# Mutations in a nanobody directed at a Eubacteriales HMA domain-containing protein

The starting design is a nanobody (VHH) that lays its CDR3 along a strand of its target, an HMA domain-containing protein from Eubacteriales, while CDR1, CDR2 and the framework meet a neighbouring helical surface. Every structure and outcome described here is a model's prediction rather than an experimental result.

Target sequence: MVIGEITLDIDEENKISLQQILGQLEGILQYQLKHRDVIVFYDSQRISYDQILETALQANYHISRFYVTEEEC

Starting nanobody: QVQLQESGGGLVQPGGSLRLSCAASGFTGSAVGEYWVRQAPEKGLEWVSTINYDGSKKYYKDSVKGRFTVSRDNAKNTLYLQMNSLKPEDAAQYYCARINRVTEHEYYIDYRGQGTQVTVSS

Predicted complex (target, then binder):
């Protein structure tokens, strides 16, 4: 399994609503909130980082930067 | 100075068509995708469409799917949005944004255009 991690730098305070939206997607493993960052762990065989990014953009979150890593386990 | 320039907006009647352009110049990062957002009066920015660099992945807001087509001409470094069957709710200032890869893991999104106005009169 290749576990992906995408970190979104989002300015909005409404990050809990984003967790609810992303939690409806298949392939999401874990969601973490650290300071300004939303960190999402996903199964890259079931969902891609660009689908996660698009879901956040479609929900009208303003993302200035993001980081993506994918690692085999 | 200005690294993204939107153009092609204007006034059209409902059902009309417009083709927006976004010309990019002077960027230091590697572009991996671009997208269109819009802003209507008294509303926040709303995502409209996304395209990756080679055009193999295209995404649309549900309300514009089937009416709008995003495309890219890599030789001209230009992003396009073909808008057909325009509705009053499509009236907005349209902006393009560019997704840049800085390192193998880090990306940033550039929102440097001034936008182009789309007005749909009934």
């Amino acid at each position: 399994m290749v576990i992906g991690e995408i970190t979104l730098d989002i300015d909005e305070e409404n990050k809990i609503s984003l967790q609810q939206i992303l939690g409806q997607l298949e392939g999401i493993l874990q969601y973490q909130l650290k300071h300004r960052d939303v960190i999402v762990f996903y199964d890259s065989q079931r969902i891609s980082y660009d689908q996660i990014l698009e879901t956040a953009l479609q929900a009208n979150y303003h993302i200035s930067r993001f980081y993506v890593t994918e690692e085999e386990c | 100075q200005v690294q993204l320039q939107e153009s092609g907006g204007g006034l059209v009647q409902p059902g009309g068509s417009l083709r927006l352009s976004c010309a990019a110049s002077g960027f230091t990062g590697s572009a991996v995708g671009e997208y269109w957002v819009r802003q209507a009066p008294e509303k926040g920015l709303e995502w409209v469409s996304t395209i990756n660099y080679d055009g193999s992945k295209k995404y649309y807001k549900d309300s514009v799917k089937g009416r709008f087509t995003v495309s890219r001409d890599n030789a001209k470094n230009t992003l396009y949005l073909q808008m057909n069957s325009l509705k009053p709710e499509d009236a907005a200032q349209y902006y393009c944004a560019r997704i840049n890869r800085v390192t193998e893991h880090e990306y940033y999104i550039d929102y440097r255009g001034q936008g182009t106005q789309v007005t749909v009169s009934s």

Residues are numbered sequentially along each chain, not by an antibody scheme. In CDR3, His105, Tyr107 and Ile109 form backbone hydrogen bonds with target Val68, Phe66 and Ser64, respectively, as adjacent strands do in a sheet. Binder Ile99, Tyr107 and Ile109 gather around target Phe66. On the helical side, binder Tyr35 and Trp47 rest against target Leu57, binder Tyr59 lies on Glu54, and binder Lys57 forms a salt bridge with Asp50. Each mutant is made from, and compared with, the baseline, meaning the best design so far.

## Y107A

Introduced into this binder, Y107A is a large setback for predicted binding. The CDR3 tyrosine lies against target Phe66 and Val68, and with alanine the nanobody cannot be placed reliably. Alanine can still make backbone hydrogen bonds, so the missing ring is the likely cause. Tyr107 stays.

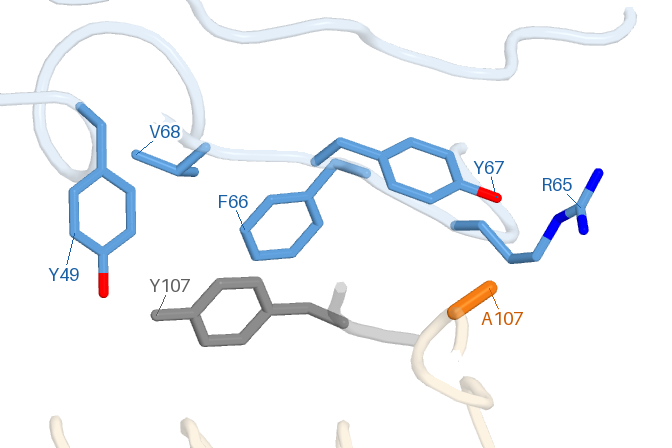
Y107A is laid onto the earlier pose near target Tyr49, Phe66 and Val68, with the old side chain gray, the new one orange and target residues blue. The close-ups each come from a single predicted structure, whose polar contacts are dashed; some don't hold up in repeat predictions, and the text doesn't count them.

## A31L

Once A31L is in the sequence, affinity is expected to be much higher. Neither alanine nor leucine at this CDR1 position keeps a steady contact with the target, so the contacts do not explain the gain. The larger side chain may help to settle the nanobody's own loops. A31L enters the baseline.

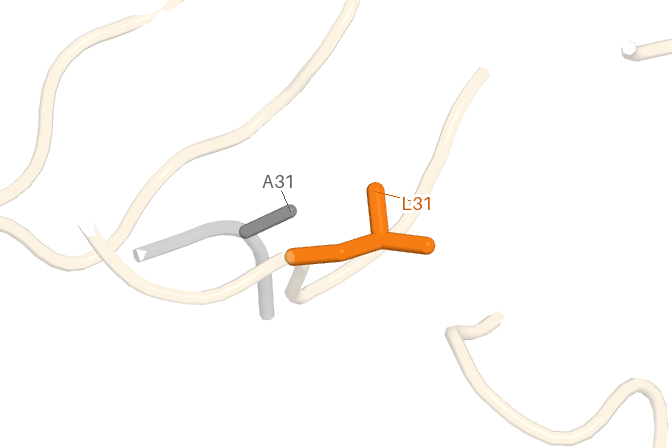
A31L is shown with no target residue near enough to draw.

## Y108E

As a result of Y108E, predicted affinity increases. The CDR3 tyrosine leans on target Arg65, whereas glutamate forms a salt bridge with it. Opposite charges plausibly suit each other better here, though removing the bulky ring may also help. Binder Tyr111 loses its packing against target Ile63, but the mutation is carried forward.

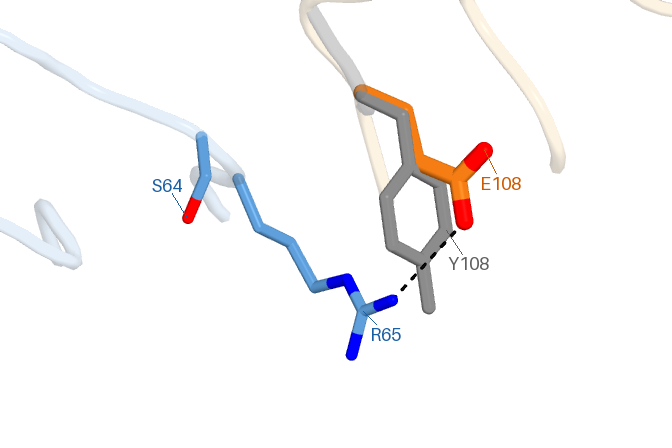
Y108E is shown beside target Ser64 and Arg65.

## G29S/R101K/V102T

Modelling suggests that, with G29S/R101K/V102T, the binder loses much of its affinity. Position 29 in CDR1 and positions 101 and 102 in CDR3 have no persistent target contact before or after, and binder Glu106 even gains a hydrogen bond to target Tyr67. The contacts leave the loss unexplained, although altered loop shape is a possibility. The baseline is unchanged.

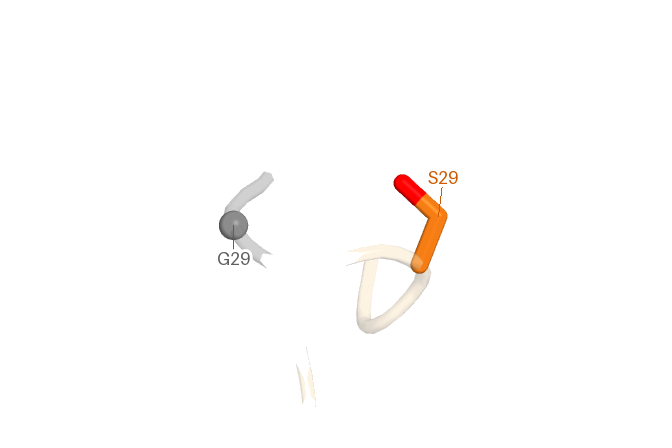
G29S is shown with the old binder laid onto the new pose and no target residue in range.

## G33S/N100G/R101Q

The binder bearing G33S/N100G/R101Q is predicted to engage the target far less tightly than the baseline does. None of these residues, old or new, holds a contact with the target, but binder Tyr107 no longer rests on target Tyr49. Removing a glycine from CDR1 and adding one to CDR3 could change how both loops bend, although the individual effects cannot be separated. None is kept.

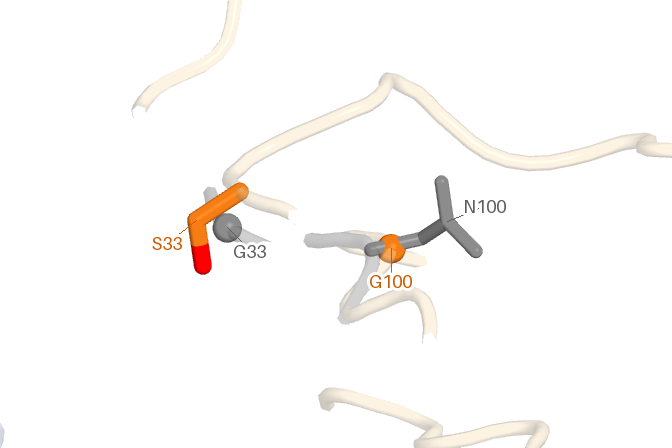
G33S and N100G are shown with no target residue close enough to appear.

## V102I/D110S/Y111M

Introduced together, V102I/D110S/Y111M are an improvement for modelled binding. Binder Tyr111 touches target His62 and hydrogen-bonds to the backbone of Ile63, while methionine keeps neither interaction. The other CDR3 positions, 102 and 110, lack steady target contacts in either form. The tyrosine's contacts thus appear dispensable in this combination, but the source of the gain is unclear. All three mutations join A31L and Y108E in the baseline.

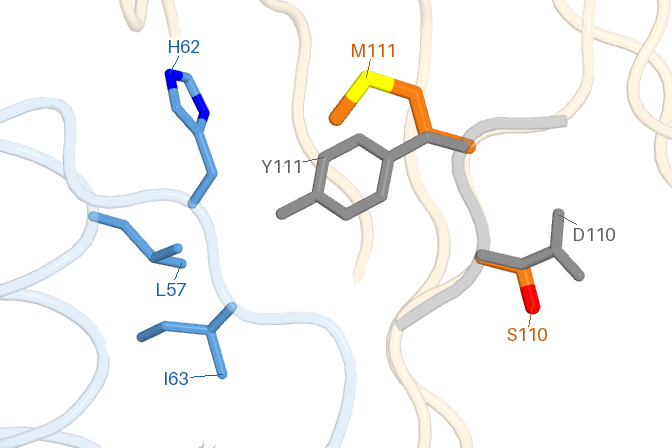
Y111M and D110S are shown with target Leu57, His62 and Ile63.

## E108R

With E108R in the sequence, affinity is expected to be much lower. In this baseline, binder Glu108 only grazes target Ser64 and Arg65. Arginine presses against Arg65 and brings two positive charges together, so repulsion is the probable cause. Glu108 is retained.

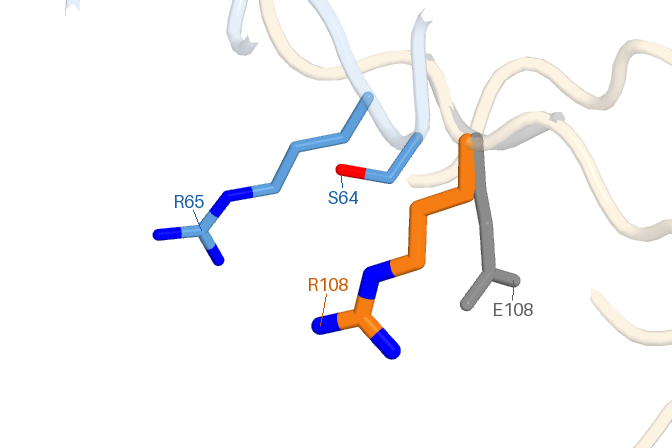
E108R is shown next to target Ser64 and Arg65.

## Y35I/Y107F/I109L

As a result of Y35I/Y107F/I109L, computed affinity falls sharply. In the baseline, binder Tyr35 meets target Leu57, Tyr107 covers target Tyr49, Phe66 and Val68, and Ile109 fits against target Ile63, Ser64 and Phe66. The replacements are all hydrophobic, yet no dependable pose emerges. Exact shape, or a tyrosine hydroxyl, may matter, though no single mutation can be blamed. The baseline stands.

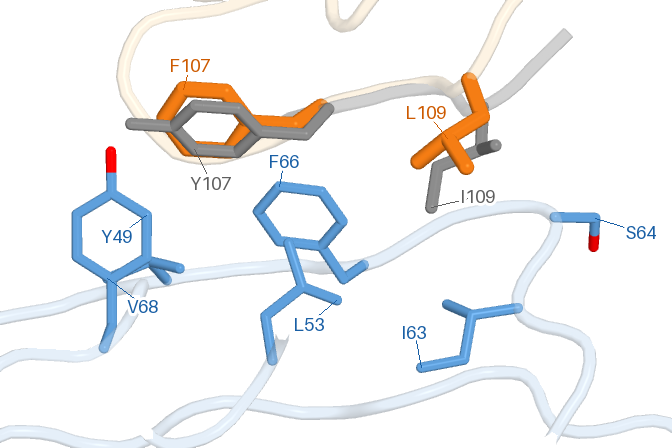
Y107F and I109L are shown among target Tyr49, Ile63, Phe66 and Val68.

## Y59R/I99F/Y107Q

Modelling indicates that, upon Y59R/I99F/Y107Q, the binder loses a great deal of affinity. Binder Tyr59 normally lies on target Glu54, and Ile99 on target Leu53 and Phe66, but the mutant's placement is too uncertain to assign contacts. Phenylalanine may crowd the hydrophobic patch while glutamine deprives it of the Tyr107 ring. The set is discarded.

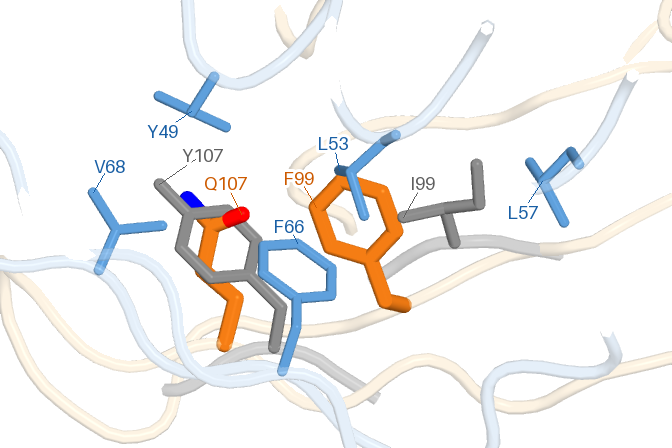
Y107Q and I99F are shown with target Tyr49, Leu53, Leu57, Phe66 and Val68.

## T50H/H105F/Y107M

The binder bearing T50H/H105F/Y107M is modelled as holding the target far more weakly than the baseline does. Thr50 in CDR2 originally hydrogen-bonds to target Glu54, and His105 in CDR3 bonds to the backbone of target Val68 and touches Thr69. The mutant has no trustworthy pose. Losing Tyr107 could be enough, as Y107A suggests, but the other mutations may contribute. None is adopted.

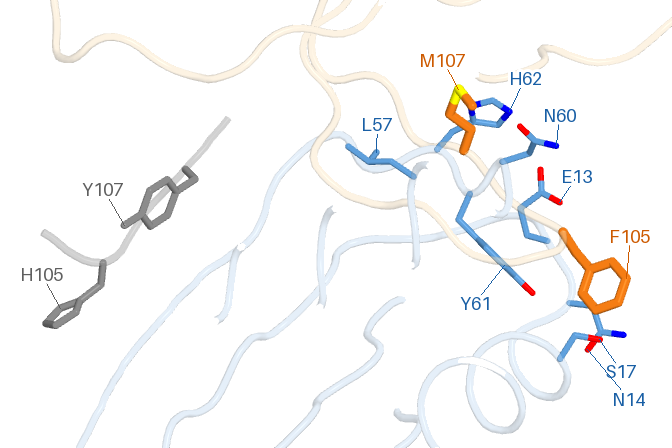
Y107M and H105F are laid onto the earlier pose, with target Glu13, Asn14, Ser17, Leu57, Asn60, Tyr61 and His62 drawn.

## E108D

Introduced into this binder, E108D is a roughly neutral change for predicted binding. Aspartate keeps the negative charge on a shorter side chain and, like glutamate, only brushes target Ser64 and Arg65. Reach seems to matter little for so light a contact. The baseline keeps glutamate.

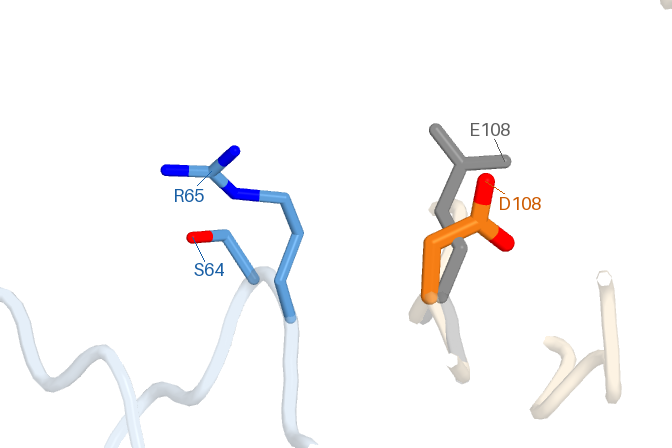
E108D is shown alongside target Ser64 and Arg65.

## Y59K

Once Y59K is in place, affinity is predicted to be lower. The CDR2 lysine forms a salt bridge with target Glu54 in place of the tyrosine's packing, and binder Glu106 gains contact with target Arg65. However, binder Thr50 loses both its hydrogen bond and its packing with Glu54. The new charge pair apparently fails to repay what it displaces, and Tyr59 remains.

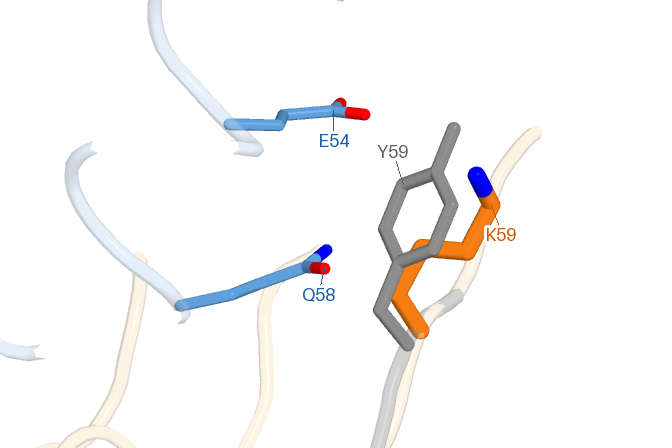
Y59K is shown with target Glu54 and Gln58.

## T50I/Y59A/Y107L

As a result of T50I/Y59A/Y107L, modelled affinity drops steeply. Both CDR2 partners of target Glu54 change: isoleucine lacks the hydroxyl of Thr50, and alanine lacks the ring of Tyr59. Leucine meanwhile replaces the aromatic side chain over target Phe66. No pose is well supported, perhaps because the helical and strand contacts weaken together. The mutant is set aside.

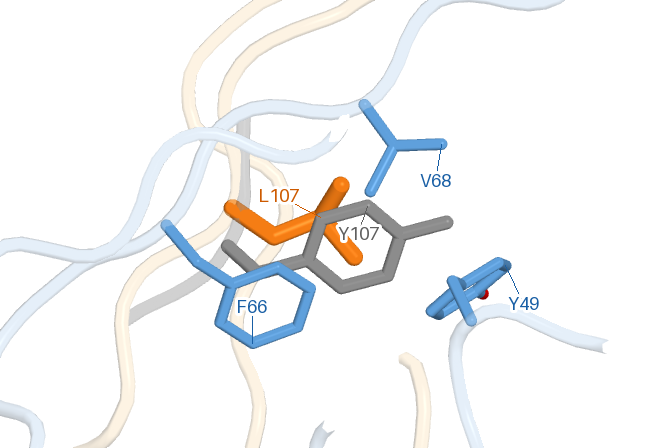
Y107L is shown near target Tyr49, Phe66 and Val68.

## V32W/T50Y/E106W

Modelling suggests that V32W/T50Y/E106W costs the binder much of its affinity. In CDR1, Val32 scarcely reaches target Tyr49, whereas tryptophan hydrogen-bonds to it and lies against Tyr49, Asp50, Leu53 and Phe66. Binder Trp106 keeps the contact with target Tyr67 and adds Arg65, while binder His105 gains packing on Tyr67 and Tyr107 a hydrogen bond to Tyr49.

Against these additions, binder position 50 loses its hold on target Glu54, and Ile109 no longer packs against target Phe66. The bulky residues may disturb interactions worth more than those they create. The baseline is kept.

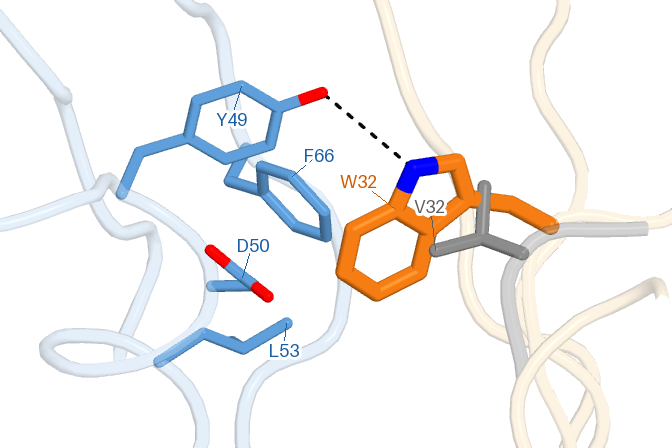
V32W is shown with target Tyr49, Asp50, Leu53 and Phe66.

## Y107P

The binder bearing Y107P is expected to engage the target far less tightly than the baseline does. Proline removes the ring that covers target Tyr49, Phe66 and Val68, and it lacks the amide hydrogen used in strand pairing. Both losses may explain why the model finds no convincing arrangement. Tyrosine is retained.

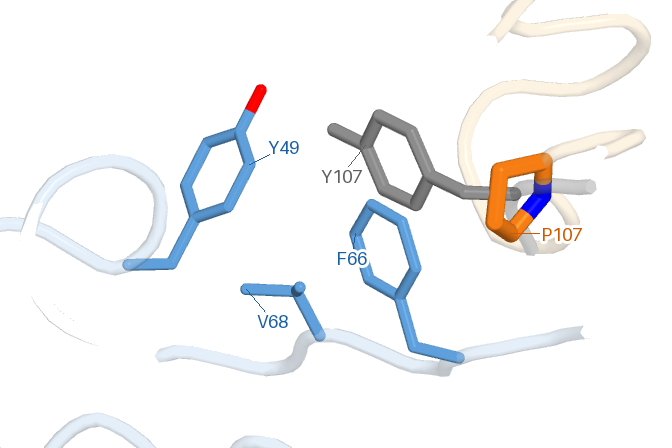
Y107P is laid onto the earlier pose beside target Tyr49, Phe66 and Val68.

## E108L

Introduced into this binder, E108L is about neutral for computed binding. Leucine, like glutamate, makes only glancing contact with target Ser64 and Arg65. Since an uncharged residue serves about as well as either acid, a salt bridge appears unnecessary in this baseline, and avoiding positive charge seems more important. Glu108 stays.

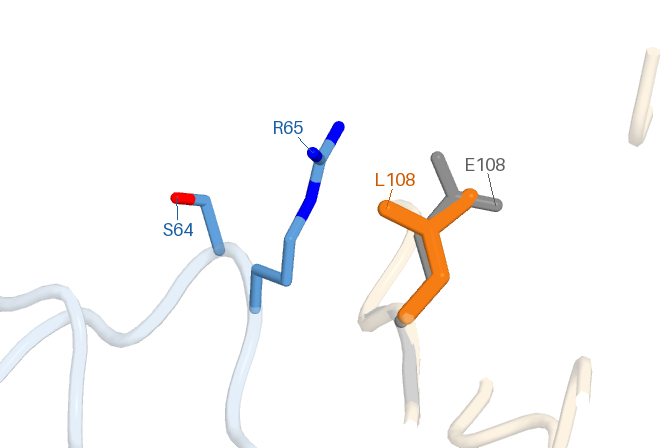
E108L is shown near target Ser64 and Arg65.

## I99M

With I99M in the sequence, affinity is expected to be lower. The CDR3 isoleucine sits against target Leu53 and Phe66, whereas methionine only skims Leu53 and Leu57. A compact, branched side chain probably fills this space better than a flexible, linear one. The mutation is not kept.

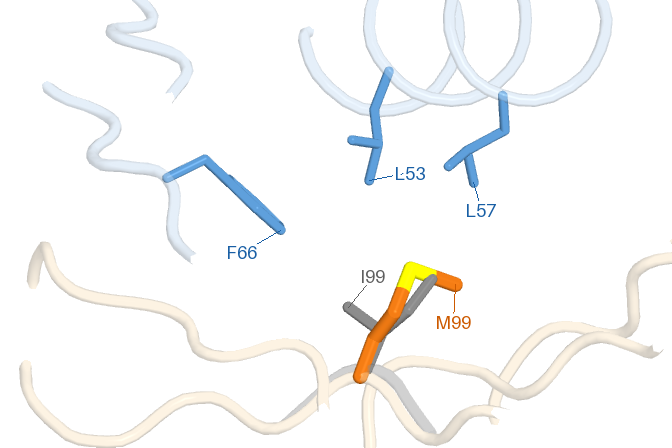
I99M is shown with target Leu53, Leu57 and Phe66.

## The resulting design: A31L/V102I/Y108E/D110S/Y111M

The best design overall carries A31L/V102I/Y108E/D110S/Y111M. Its interface is modelled with confidence, and it is predicted to bind far better than the starting nanobody.

Final sequence: QVQLQESGGGLVQPGGSLRLSCAASGFTGSLVGEYWVRQAPEKGLEWVSTINYDGSKKYYKDSVKGRFTVSRDNAKNTLYLQMNSLKPEDAAQYYCARINRITEHEYEISMRGQGTQVTVSS

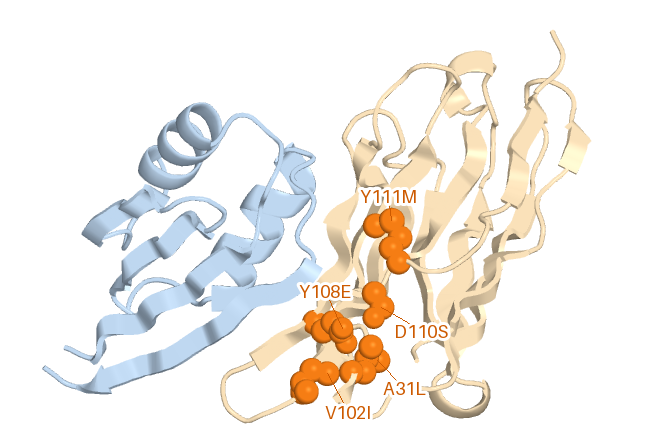
The whole final complex is shown with the target pale blue, the binder pale orange and side chains that differ from the start as orange spheres.

## What this target wants from a binder

The predictions favor a CDR3 that pairs with the target strand through binder positions 105, 107 and 109 and surrounds target Phe66 with well-fitted hydrophobic side chains. Tyrosine at 107 has the strongest support, as every mutant lacking it fares far worse. Isoleucine is preferred to methionine at 99, while His105 and Ile109 are replaced only in combinations, which leaves their requirements less certain.

On the helical surface, the favored design keeps aromatic Tyr35 and Trp47 against target Leu57, positive Lys57 opposite target Asp50, and the small, polar Thr50 with aromatic Tyr59 at target Glu54. Of these, only Tyr59 is tested alone. Binder position 108 accepts glutamate, aspartate or leucine.

The predictions disfavor arginine at 108 facing target Arg65, lysine at 59, and the tested combination of bulky aromatics at 32, 50 and 106. Loop positions without target contacts also call for care, since mutations there accompany both large gains and large losses. The predicted improvements all arise at the edge of the interface or away from it, with the central side chains left intact.